# Substitutions in a minibinder against a P-II family nitrogen regulator

Target, a P-II family nitrogen regulator from Actinomycetota: MKRIEAIIRPERLGQVAALLESAGINGFTITDVRGHGSSPQATGEYRGHQYQMLVAHKLLVSVFVEDDELDTAIAAIAGGATTGKAGDGFVAVSEVTATYRISTGAVEPTTP

Starting minibinder, 88 residues: GKLRIELNSYNMSAREALMKGVAIYLLGEDIKAEILKEYNVDEDYMSITFTYFNGNVVIVFRGPDELIYDLKDRLEEELGVELEAEPD

Predicted complex (target, then binder):
């Protein structure tokens, strides 16, 4: 099993969600995050000086997939999220070594 | 305070519930940003979580009661429905 963590532009959420659903990826969580990226969010002026605001509002998409679903999930996320411009985000993949069902008291790992 | 919105596939398809949930989530993000600016507090004062699983959408807004009740009122106005928030 893999965990996918993707940082995406908020305005791309609809496309990402639609492609994940169409790919049969039935579960994901979205939270807002703040991060520094290569695309400044805004510039400002104070006492005649220009300042660059480097904090960007992004979304974190968290998905757990089976190993044979990984390539499909990445394609859905990247396909939905890309604009072709710097600051589109990134995707990180990690191995999930064990899962535990909390409803059963979480005493033993689930077997694949 | 806590405001919970749940959409499910009882009267709509899974895709409809998902896309409506996405729209509500994005509207909630815009309203949160307005509230945080108006109350002059930082982003850590409110959070929004969106979860989709098998045709079910759950959106949870958390923050100080005053901000959550204000968010509830604005969201109700935009959506044309009644919502329930609770102290947390």
């Amino acid at each position: 099993m893999k965990r996918i963590e993707a940082i995406i532009r908020p305005e791309r959420l609809g496309q990402v969600a639609a492609l994940l659903e169409s790919a049969g990826i039935n579960g994901f969580t979205i939270t807002d995050v703040r991060g520094h990226g290569s695309s400044p969010q805004a510039t400002g002026e104070y006492r005649g000086h220009q300042y660059q605001m480097l904090v960007a509002h992004k979304l974190l998409v968290s998905v757990f997939v089976e190993d044979d679903e990984l390539d499909t999930a990445i394609a859905a996320i990247a396909g939905g999220a890309t604009t072709g411009k710097a600051g589109d985000g990134f995707v990180a993949v990690s191995e999930v070594t064990a899962t535990y069902r909390i409803s059963t008291g979480a005493v033993e790992p689930t077997t694949p | 305070g806590k405001l919970r919105i749940e959409l499910n596939s009882y009267n709509m398809s899974a895709r409809e519930a998902l896309m409506k949930g996405v729209a509500i989530y994005l509207l909630g993000e815009d309203i949160k940003a307005e509230i945080l600016k108006e109350y002059n507090v930082d982003e850590d004062y409110m959070s929004i979580t969106f979860t989709y699983f098998n045709g079910n959408v759950v959106i949870v807004f958390r923050g100080p009661d005053e901000l959550i009740y204000d968010l509830k009122d604005r969201l109700e106005e935009e959506l044309g429905v009644e919502l329930e928030a609770e102290p947390d």

The site combines a helical stretch of the target, bearing L13, A17, A18 and E21, with a strand running through F28, I30, D32 and R34. Target H57 and L59 lie nearby. The binder's first helix covers this surface, while its second strand pairs with the target strand through backbone hydrogen bonds.

All structures and binding changes here are computational predictions, not laboratory observations. Each round is compared with the parent sequence, the best design up to that point, and only improvements are carried forward.

## 1. V41→Y

Binder V41 sits in a loop and makes no stable contact with the target. What does tyrosine do here?

Result: Predicted binding is essentially unchanged. The larger side chain also finds no lasting partner, probably because the position is too far from the target.

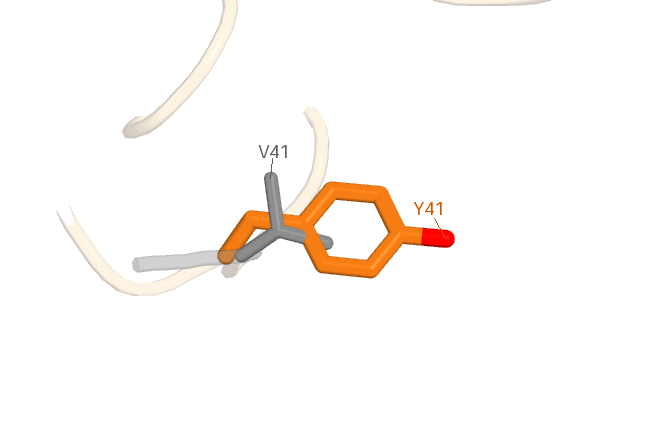
V41→Y, with the old side chain gray and the new one orange; target residues, blue in other close-ups, are too distant to appear. In every panel, a dashed line is a polar contact in that particular model; the description keeps to bonds found in a majority of the models.

## 2. R15→E

On the binder helix, R15 forms a salt bridge with target E21 and a hydrogen bond with target S22. What follows from reversing its charge?

Result: The variant is predicted to bind worse. The model cannot place it reliably, but glutamate would plausibly repel target E21.

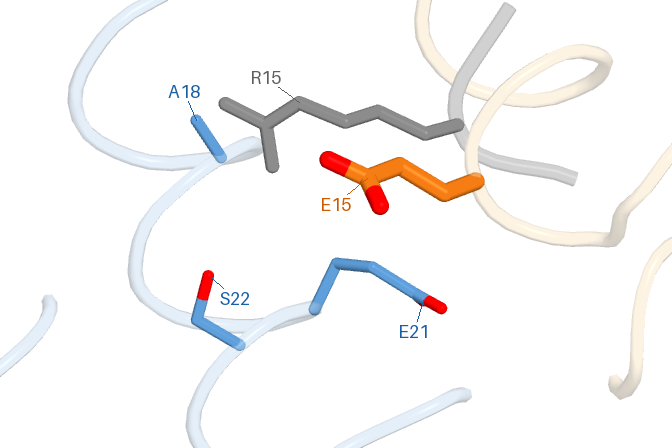
R15→E beside target A18, E21 and S22.

## 3. V22→K

V22 on the binder helix rests against target L13. How does lysine fare?

Result: Predicted binding is reduced. No dependable arrangement emerges, and the likely cost is burying a charge against a hydrophobic side chain.

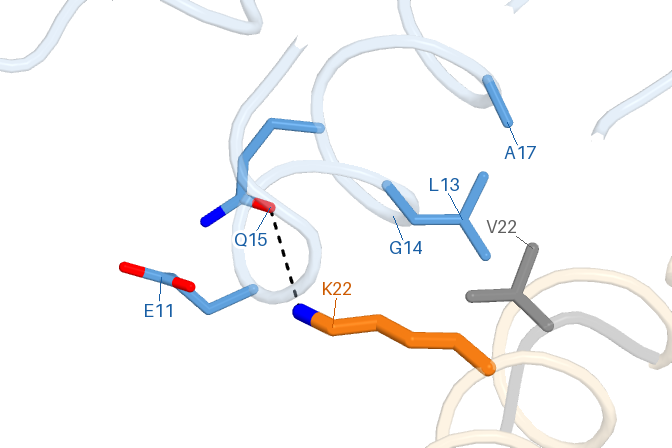
V22→K near target L13, G14 and A17.

## 4. F50→R

F50 on the binder strand touches target F28 and I30 and pairs with the I30 backbone. What happens with arginine?

Result: By the model, this variant is less likely to bind. Its contacts are uncertain, though a charged group presumably suits this nonpolar patch poorly.

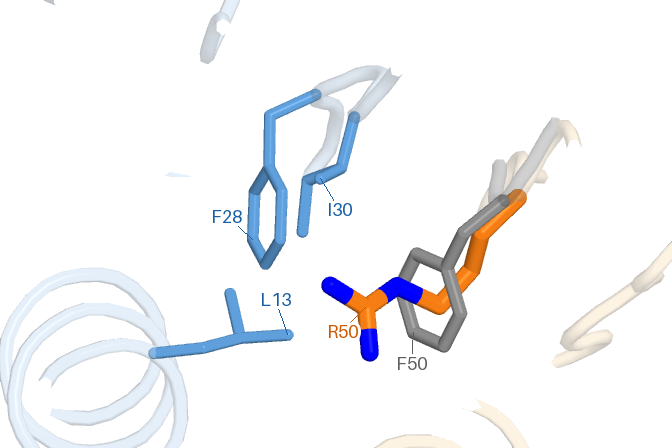
F50→R overlaid on the parent's pose, with target L13, F28 and I30.

## 5. Y52→H + N54→Y

Binder Y52, on the strand, lies against target N26 and F28 and pairs with the F28 backbone. In the adjoining loop, binder N54 makes a backbone hydrogen bond with target N26. What does replacing both do?

Result: Predicted binding is reduced, and the bound geometry is unclear. Histidine may cover less surface or the new tyrosine may disturb the loop, but this round cannot separate the two.

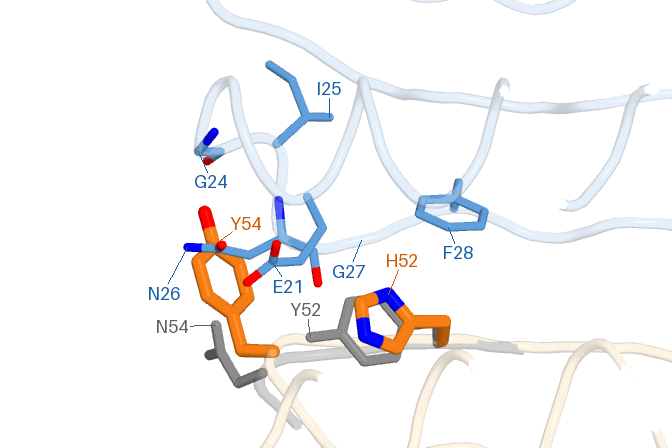
Y52→H + N54→Y overlaid on the parent's pose, near target E21, N26 and F28.

## 6. A33→Y

A33 on the binder helix has no consistent target contact. Does tyrosine change anything?

Result: Predicted binding is improved, and A33→Y enters the parent sequence. The tyrosine hydrogen-bonds to target D32 and R34 and leans against R34 and H57, while binder T49 gains contact with target T31. A long ring with a polar tip apparently reaches a patch that alanine cannot.

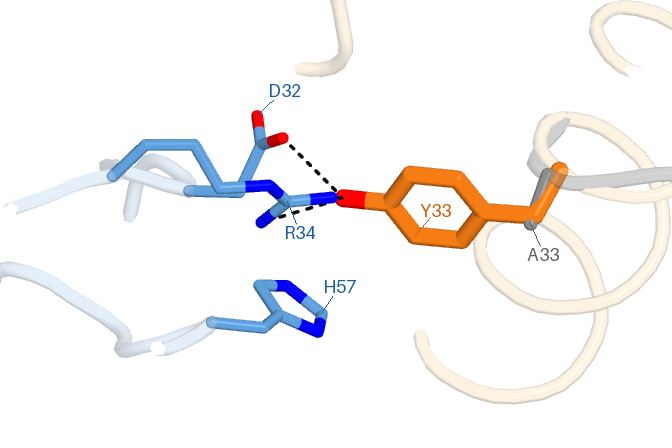
A33→Y with target D32, R34 and H57.

## 7. Y52→S

Binder Y52 covers target N26 and F28. How does serine, with a hydroxyl but no ring, compare?

Result: The variant is predicted to bind far worse and cannot be positioned with confidence. Serine could in principle keep the backbone pairing, so the loss suggests that the ring matters, consistent with round 5.

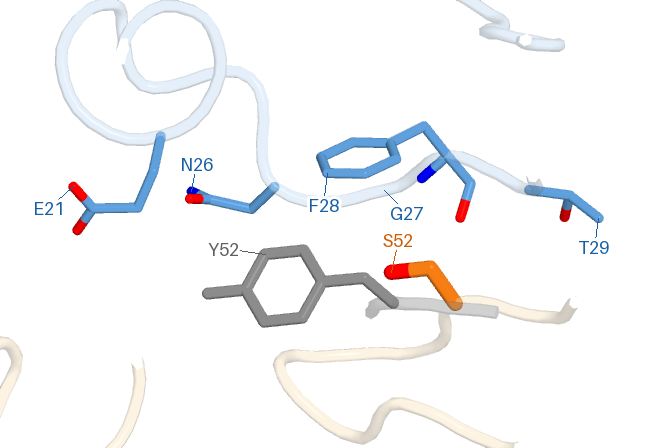
Y52→S overlaid on the parent's pose, near target E21, N26 and F28.

## 8. V22→A

Binder V22 meets target L13. What is the effect of a smaller nonpolar residue?

Result: Binding is less likely, by the model, and the new contacts are unresolved. Alanine probably leaves a gap. Together with round 3, this suggests a need for both hydrophobicity and sufficient bulk.

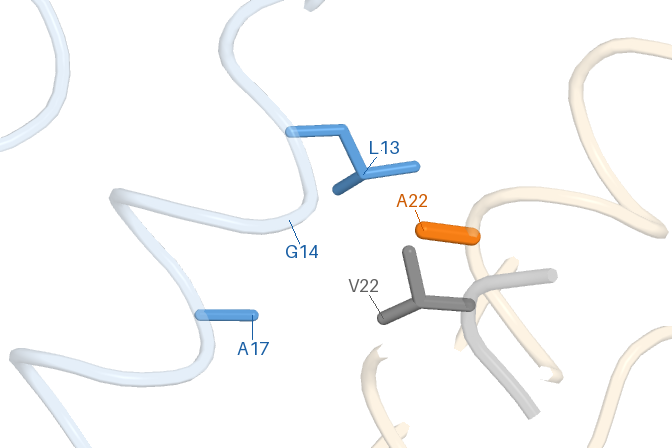
V22→A near target L13, G14 and A17.

## 9. F53→W

F53 on the binder strand only grazes target N26 and G27. What does a larger ring do?

Result: Predicted binding stays about the same. Tryptophan settles against target G27, and binder M19 trades contact with target G14 for A17, with no evident net benefit.

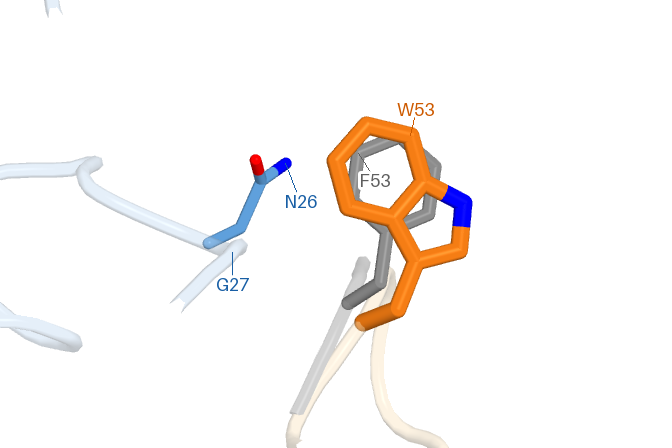
F53→W beside target N26 and G27.

## 10. F53→L

What if binder F53, at the fringe of target N26 and G27, becomes leucine instead?

Result: There is little change in predicted binding. Leucine brushes the same residues, so an aromatic ring seems unnecessary here.

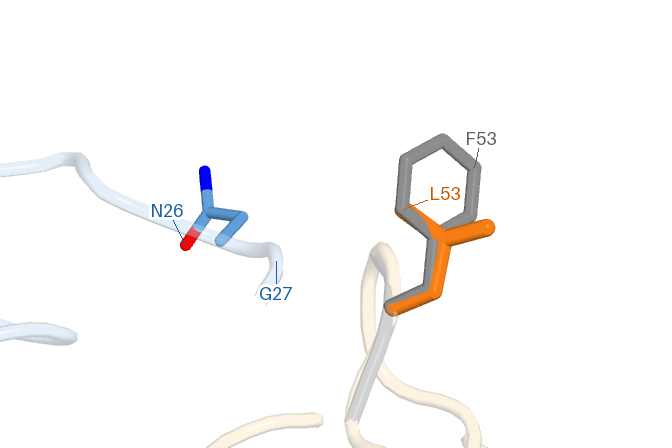
F53→L beside target N26 and G27.

## 11. M19→I

M19 on the binder helix lies across target G14 and A18. How does isoleucine compare?

Result: This variant is predicted to bind worse, with no trustworthy placement. Flexible methionine may drape over these small residues in a way that the shorter, branched isoleucine cannot.

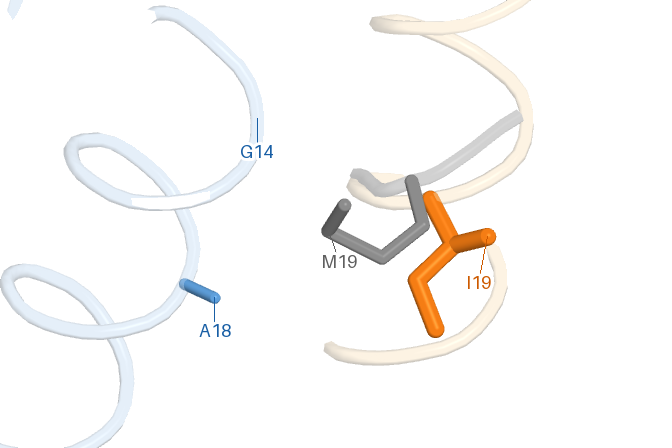
M19→I with target G14 and A18.

## 12. I48→A

I48 on the binder strand makes only glancing contact with target I30, T31 and D32. What comes of trimming it to alanine?

Result: Predicted binding is greatly improved, and I48→A joins the parent sequence. Alanine's contacts are just as marginal, but binder E43 now touches and hydrogen-bonds to target H57. Removing bulk may let the binder seat better, although the local contacts do not explain so large a gain.

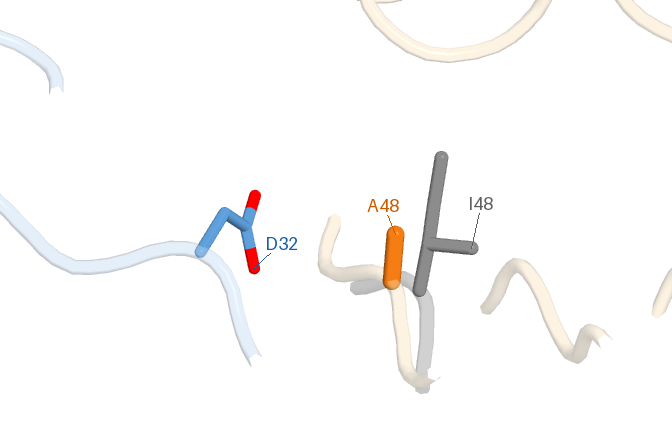
I48→A beside target D32.

## 13. E29→F

E29 on the binder helix touches target D32, bringing two negative charges together. What does phenylalanine do?

Result: Predicted binding is about unchanged, so the parent sequence keeps E29. The ring contacts target P10, D32, H57 and L59, and binder Y25 and A48 gain hydrogen bonds to the target D32 backbone. Why these additions bring no advantage is unclear.

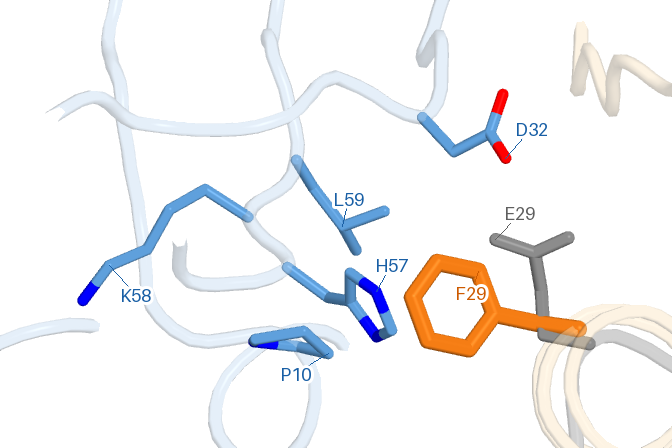
E29→F among target P10, D32, H57 and L59.

## 14. Y25→F + F50→M

Y25 on the binder helix sits against target L13, I30 and L59. Binder F50 touches target I30 and pairs with its backbone. How do the two substitutions fare together?

Result: The variant is predicted to bind better and becomes the parent sequence. Both positions keep their contacts, and binder A48 gains a backbone hydrogen bond with target D32, though that bond also appears in round 13 without a benefit. Shedding a hydroxyl or adding flexibility could suit this hydrophobic patch, but neither substitution can be credited alone.

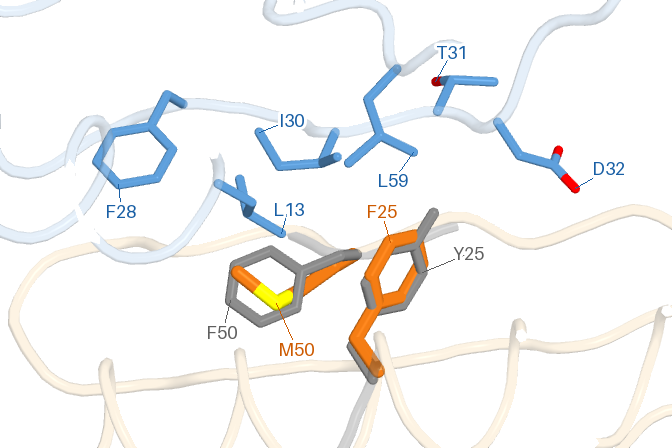
Y25→F + F50→M with target L13, F28, I30, D32 and L59.

## 15. R15→F + F53→N

Binder R15 now touches target A18 and E21, keeps its salt bridge, and hydrogen-bonds to target S22 and the A18 backbone. Binder F53 skims target N26 and G27. What happens when both change?

Result: By the model, binding is about as likely as before. Binder F15 rests on target A18 and E21, while N53 stays peripheral. Binder Y52 gains a hydrogen bond to target E21, and binder M19 shifts from target G14 to A17. These contacts may offset the lost arginine bonds.

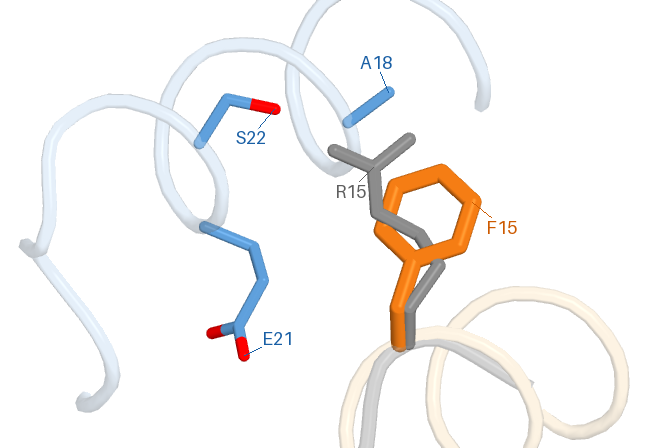
R15→F beside target A18, E21 and S22.

## 16. R15→Y

The parent sequence retains R15, bonded to target A18, E21 and S22. What does tyrosine alone do?

Result: Predicted binding is roughly unchanged. Tyrosine lies on target A18, binder Y52 again bonds to target E21, and binder M19 makes the same shift. Binder E43 also gains a backbone hydrogen bond with target R34. The salt bridge thus looks replaceable, pointing to repulsion or poorer packing as the problem in round 2.

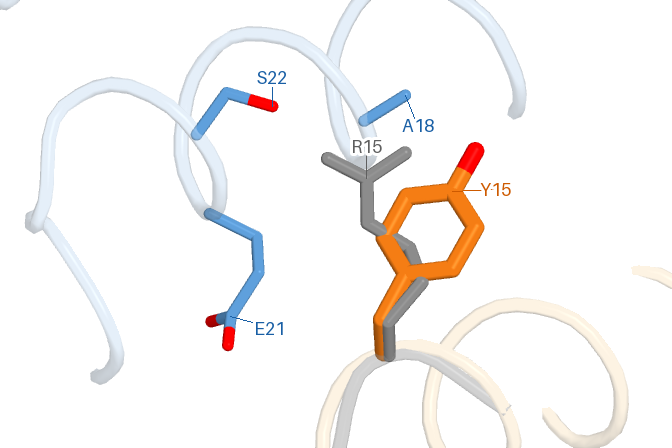
R15→Y beside target A18, E21 and S22.

## What this target wants from a binder

The best design, from round 14, carries Y25→F + A33→Y + I48→A + F50→M and is predicted to bind far better than the start, with a confidently modelled interface.

Final sequence: GKLRIELNSYNMSAREALMKGVAIFLLGEDIKYEILKEYNVDEDYMSATMTYFNGNVVIVFRGPDELIYDLKDRLEEELGVELEAEPD

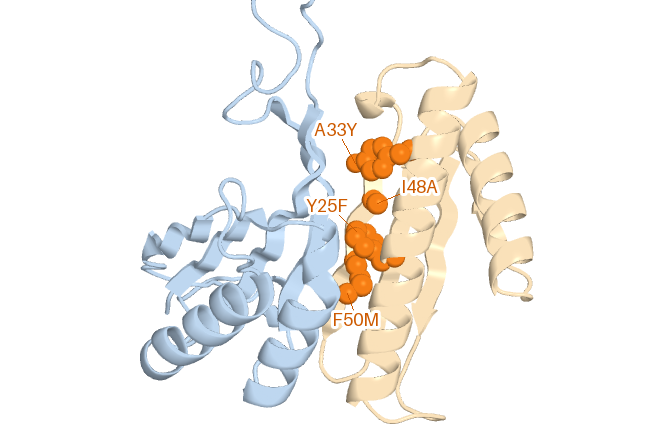
The final complex, with the target pale blue, the binder pale orange and the substituted side chains as orange spheres.

The predictions favor a hydrophobic helix face, formed by binder L18, M19, V22, F25 and L26, over the target surface around L13, A17, A18 and I30. Methionine is preferred to isoleucine at binder position 19, and valine to alanine or lysine at 22. At the polar end of the site, they favor tyrosine at 33, which in the final model retains only its contact with target H57. Nearby, binder K32 and D44 form salt bridges with target D32 and R34, respectively.

Along the binder strand, the predictions favor backbone pairing with target D32, I30 and F28, supported by small alanine at 48, a nonpolar side chain at 50 and tyrosine at 52. Binder position 15 accepts arginine or an aromatic ring, and positions 29, 41 and 53 tolerate the substitutions tried. The changes to avoid, by the model, are a negative charge at 15, a positive charge at 22 or 50, and a small side chain at 22 or 52.